# Fitting a nanobody to the mixed surface of ClpS

Burying an oily side chain can favor binding, but burying a charge without a partner is costly. This site on ClpS, the bacterial ATP-dependent Clp protease adapter protein, posed both problems at once: small hydrophobic patches lay among acidic side chains, spread over strands, helices and loops.

The target, ClpS: MLLLNDDYTPMDFVIVVLQKYFGMDRERATRVMLQVHREGMGICGTFPRDIATTKVEQVASFARQHQHPLACVMEEN

The starting nanobody: QVQLVESGGGLVQAGGSLRLSCAASGRNAILVQQGWFRQAQGKEREFVATIQVANGRTYYTNSVKGRFTISRDDATNTVYLQMNSLKPEDTAIYYCAAIARVPNPETGGILYVRYWGQGTQVTVSS

All structures and effects on binding were computed by a model that predicts and scores interfaces, and none was measured. A script chose the mutations, all in the nanobody, and each variant was compared with the reference, the best design up to that point. Numbering is sequential along each chain.

## CDR3 and the ClpS strands

Val113 to Ile, in CDR3, scored above the starting design and became the reference. The start had no reliable predicted binding mode, whereas Ile113 now rested against ClpS Glu76. The extra carbon may have improved packing while keeping the β-branched shape that suits an extended backbone.

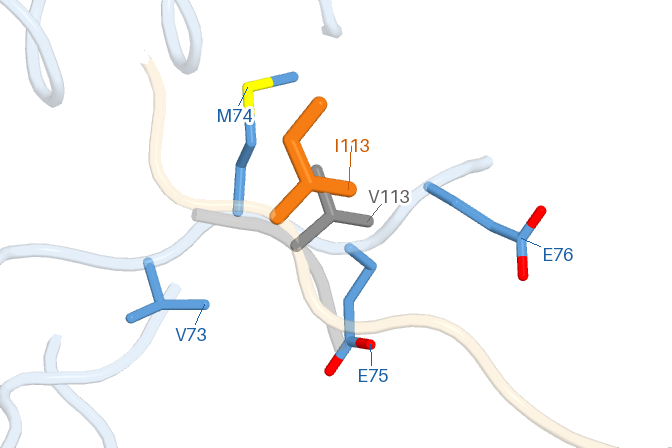
Val113 to Ile beside ClpS Met74 and Glu76, with the old side chain gray, the new one orange and target residues blue. The close-ups each come from a single predicted structure, whose polar contacts are dashed; the text goes by what most predictions agree on, which may be fewer bonds.

Asn55 to Asp, Leu111 to Phe and Tyr115 to Pro together scored far below the reference. In CDR2, Asn55 had hydrogen-bonded to ClpS Asp7; in CDR3, Leu111 had lain against the target's Thr53, Val56 and Glu57, and Tyr115 against its Glu76. Charge repulsion, extra bulk or a constrained backbone could each explain why the model no longer settled on a complex.

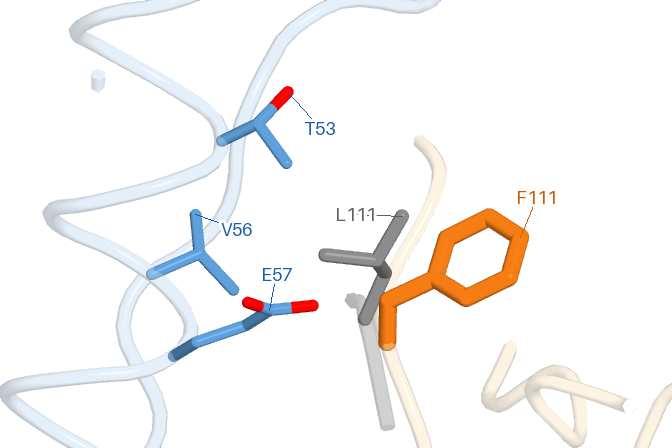
Leu111 to Phe, overlaid on the reference pose, near ClpS Thr53, Val56 and Glu57.

Ile99 to Thr also fell far below. This CDR3 isoleucine had covered ClpS Leu4 and Val73, an oily patch probably ill suited to a smaller side chain bearing a hydroxyl.

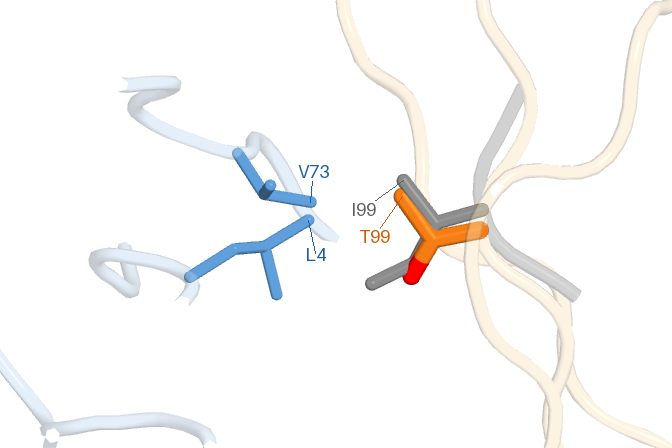
Ile99 to Thr near ClpS Leu4 and Val73.

With Arg114 to Met, the score dropped far below the reference. The arginine had touched ClpS Leu2, formed a salt bridge with Glu75 and made backbone hydrogen bonds to Met74 and Glu76. Methionine could in principle keep those backbone bonds, so the missing charge was a likely reason the placement became uncertain.

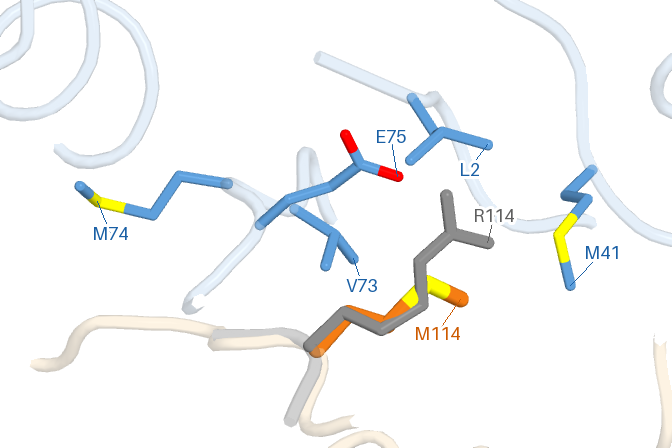
Arg114 to Met near ClpS Leu2, Met74 and Glu75.

Pairing Gln33 to Asn with Tyr112 to Phe scored above the reference, and both were carried forward. In CDR1, Gln33 had only grazed ClpS Leu4, Gly40 and Met41, while the shorter Asn33 settled against Leu4. Phe112 kept tyrosine's contacts with the target's Ala71 and Val73 and its backbone bond to Met74. Elsewhere, nanobody Arg57 gained packing against ClpS Asp7, as did nanobody Tyr59 against ClpS Arg38. Neither mutation could be credited alone.

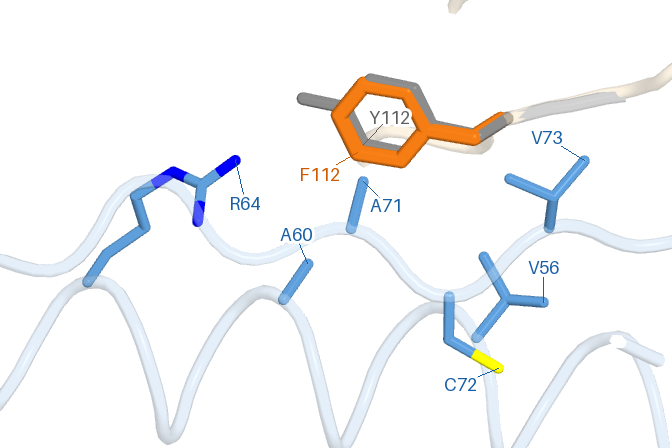
Tyr112 to Phe near ClpS Ala71, Cys72 and Val73.

Ile110 to Pro, Phe112 to Tyr and Ile113 to Val scored far below the new reference. Ile110 had only brushed the ClpS helix at Val56, Glu57 and Ala60, but proline could have reshaped CDR3. The other mutations restored starting residues, including the valine whose replacement had first yielded a credible complex.

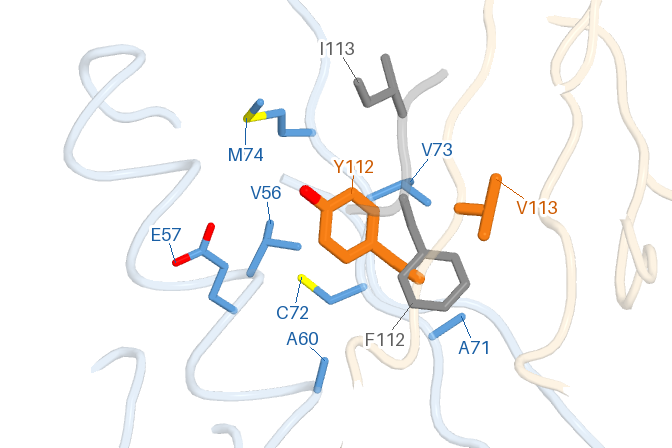
Phe112 to Tyr and Ile113 to Val near ClpS Ala71, Val73 and Met74.

## CDR2, the ClpS loops and the neighboring strand

Tyr59 to Arg, in CDR2, scored below the reference. Tyrosine had hydrogen-bonded to ClpS Asn5 and lain along Arg38, Glu39 and Gly40. Arginine gave up that bond and the Arg38 contact, but packed against Asn5, formed a salt bridge with Asp7 and bonded to the His37 backbone. A new salt bridge was evidently no guarantee of improvement.

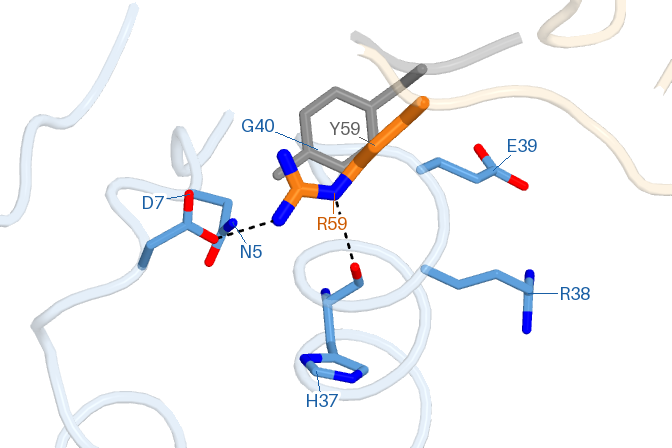
Tyr59 to Arg among ClpS Asn5, Asp7, His37 and Arg38.

The combination of Gln52 to Arg, Tyr59 to Thr and Phe112 to Ile landed far below. Gln52 of CDR2 had bonded to the backbone of ClpS Asn5, and the two aromatic rings had covered separate patches of the target. With all three altered and no dependable complex, the cause remained open.

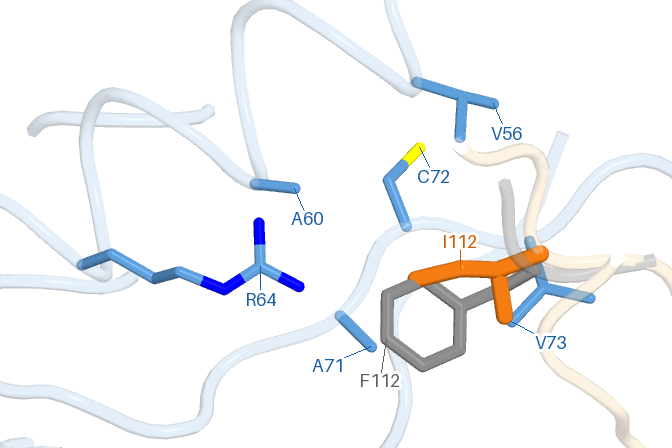
Phe112 to Ile near ClpS Ala71 and Val73.

Gln52 to Asn, Ile113 to Phe and Tyr115 to Phe likewise scored far below the reference. The shorter amide may have fallen short of the ClpS Asn5 backbone, while the other two mutations changed both side chains resting on the target's Glu76.

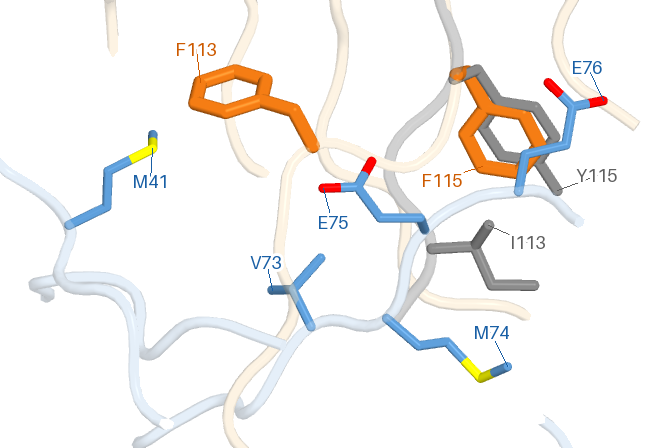
Ile113 to Phe and Tyr115 to Phe, overlaid on the reference pose, near ClpS Glu75 and Glu76.

Arg57 to Tyr put the score far below the reference. This CDR2 arginine had both leaned on ClpS Asp7 and formed a salt bridge with it, a charge pairing that a neutral ring could not reproduce.

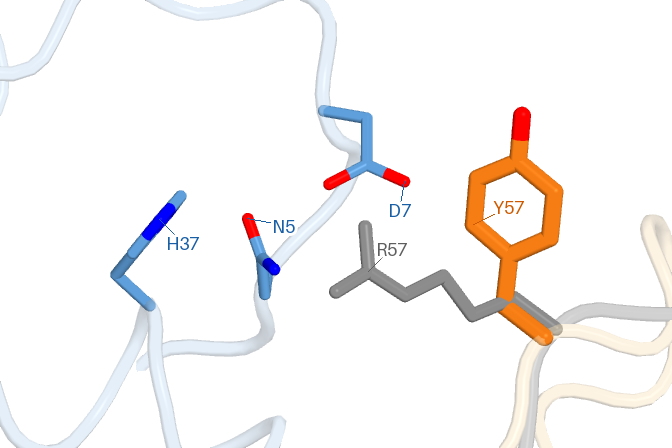
Arg57 to Tyr near ClpS Asn5, Asp7 and His37.

A variant with Arg57 to Met, Arg114 to Lys and Tyr115 to His came in far below. It removed the charge facing ClpS Asp7, changed the one facing Glu75 and shrank the ring against Glu76. Whether lysine alone could stand in for Arg114 was left unanswered.

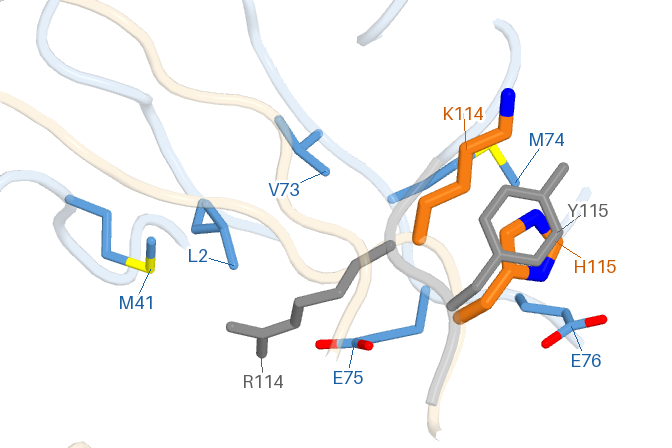
Arg114 to Lys and Tyr115 to His, overlaid on the reference pose, near ClpS Glu75 and Glu76.

Thr50 to Ser, in CDR2, scored above the reference and was kept. Threonine had skimmed ClpS Glu39 and Met41, and serine made no consistent target contact, so the contacts did not explain the gain.

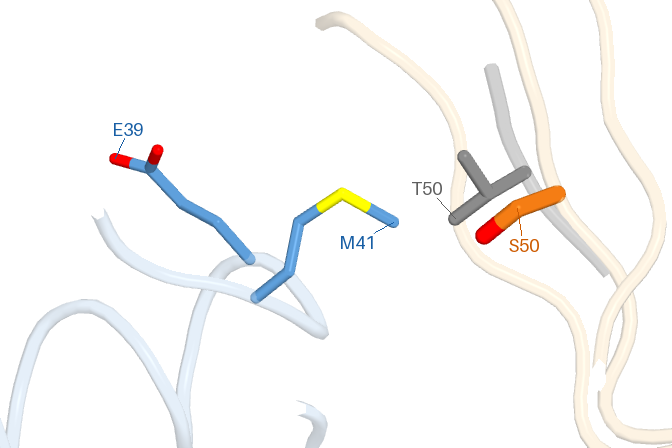
Thr50 to Ser near ClpS Glu39 and Met41.

Thr58 to Arg, Tyr59 to Arg and Pro103 to Arg together scored above that design and became the reference. Positions 58 (CDR2) and 103 (CDR3) had no lasting target contact before or after. Arg59 gave up tyrosine's bond to ClpS Asn5, stayed against Glu39 and Gly40, and bonded to the backbones of His37 and Arg38. Nanobody Gln52 switched its hydrogen bond from the target's Asn5 backbone to Asp7. Added positive charge may have suited this acidic site, but Arg59 alone had lowered the score earlier, so its effect seemed to depend on context.

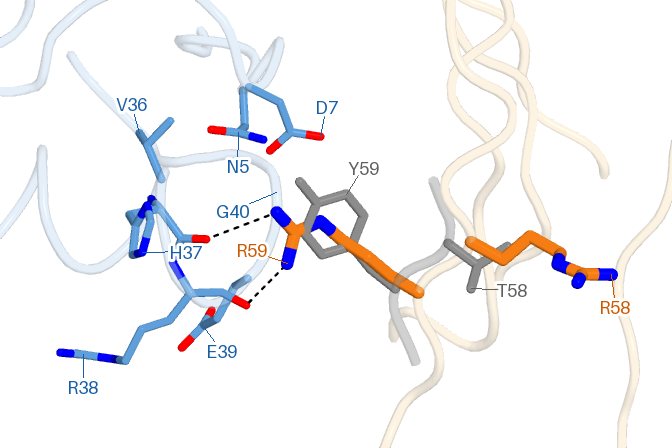
Tyr59 to Arg and Thr58 to Arg near ClpS His37, Arg38, Glu39 and Gly40.

## The CDR3 segment from Leu111 to Tyr115

Arg114 to Asn scored far below the reference. Arginine had still held its salt bridge to ClpS Glu75 and its backbone bonds to Met74 and Glu76. Neither a short amide nor the earlier methionine replaced it, suggesting a need for positive charge with reach.

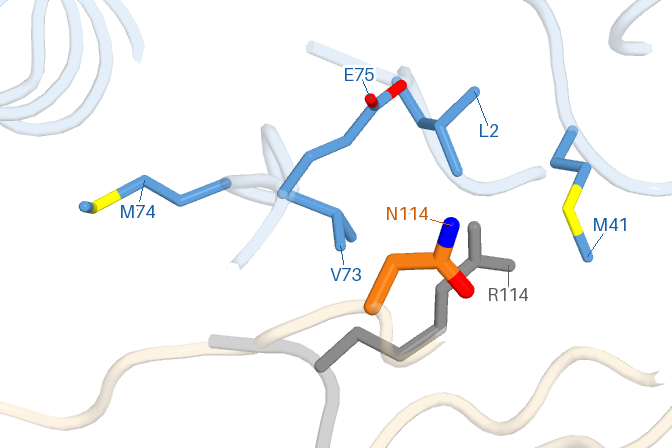
Arg114 to Asn near ClpS Met74 and Glu75.

After Leu111 to Tyr, the score was far below the reference. Leucine had nestled against Thr53, Val56 and Glu57 on the ClpS helix. A rigid ring may have been too bulky there, consistent with the earlier variant containing Phe111.

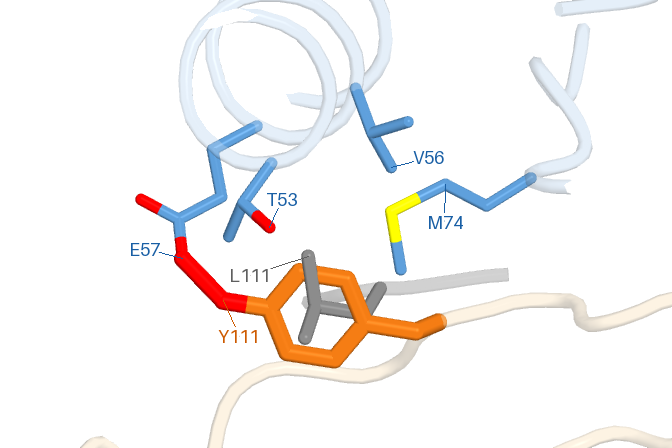
Leu111 to Tyr near ClpS Thr53, Val56 and Glu57.

Phe112 to Gln ended up far below as well. Both phenylalanine and tyrosine had covered ClpS Ala71 and Val73, and a flexible, polar amide was probably a poor match for those nonpolar side chains.

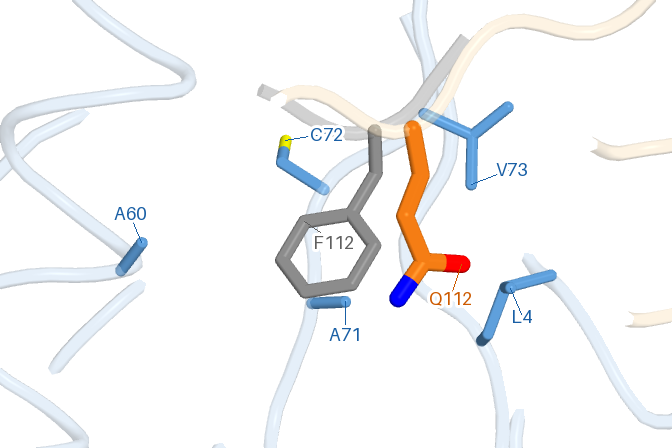
Phe112 to Gln near ClpS Ala71 and Val73.

Tyr115 to Asp scored far below the reference. It replaced a broad ring lying against ClpS Glu76 with a short acid, plausibly trading packing for repulsion.

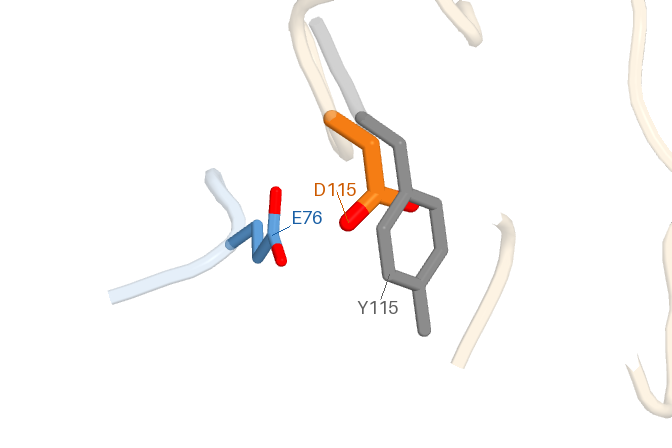
Tyr115 to Asp, overlaid on the reference pose, near ClpS Glu76.

Ile113 to Phe, on its own, fell far below the reference and left the complex uncertain. Isoleucine had still rested on ClpS Glu76. Since it outscored both the smaller valine and the larger phenylalanine, shape appeared to matter more than added hydrophobic bulk.

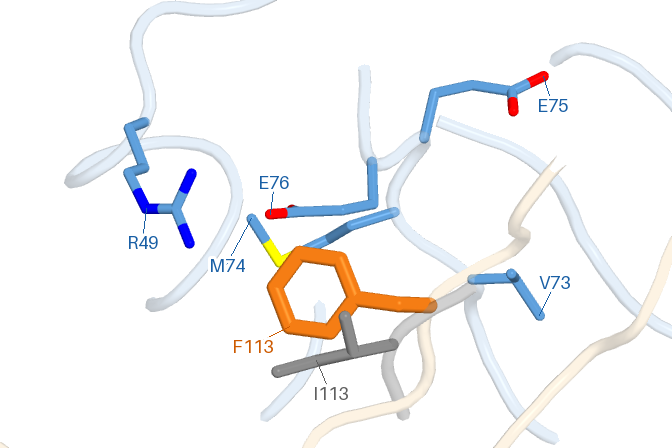
Ile113 to Phe near ClpS Met74, Glu75 and Glu76.

## The whole interface

The best design carried Gln33 to Asn, Thr50 to Ser, Thr58 to Arg, Tyr59 to Arg, Pro103 to Arg, Tyr112 to Phe and Val113 to Ile. It scored far above the start, with a confidently predicted interface.

Its sequence: QVQLVESGGGLVQAGGSLRLSCAASGRNAILVNQGWFRQAQGKEREFVASIQVANGRRRYTNSVKGRFTISRDDATNTVYLQMNSLKPEDTAIYYCAAIARVRNPETGGILFIRYWGQGTQVTVSS

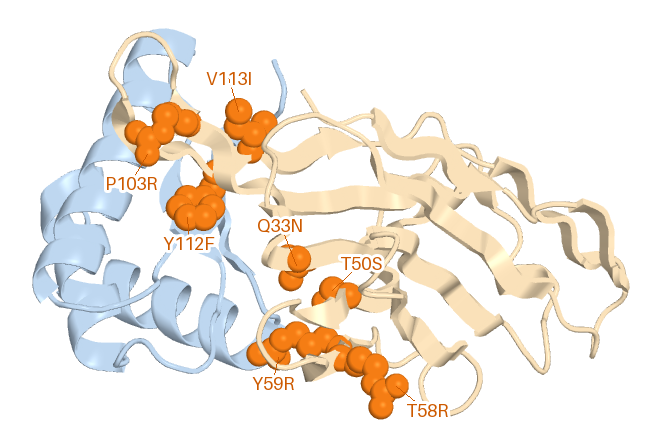
The final complex, with ClpS pale blue, the nanobody pale orange and side chains that differ from the start as orange spheres.

The predictions favored a CDR3 whose backbone paired with ClpS Met74 and Glu76 through nanobody positions 112 and 114. Around that pairing, they favored fitted hydrophobic side chains: Ile99 over the target's Leu4 and Val73, Leu111 against its helix, an aromatic ring at 112 over its Ala71 and Val73, and Ile113 and Tyr115 against its Glu76.

The acids of ClpS were best met by arginines, with Arg57 facing Asp7 and Arg114 facing Glu75. Hydrogen bonds supported them, from nanobody Gln52 and Asn55 to Asp7, Asn104 and Thr107 to Glu57, and Trp116 to Glu75, though the last three donors were never varied. Extra positive charge needed care, as nanobody Arg101 already sat close to ClpS Arg64.

For predicted binding, the changes to avoid were neutral replacements for Arg57 or Arg114, polar side chains at 99 or 112, aromatic rings at 111 or 113, and an acid at 115.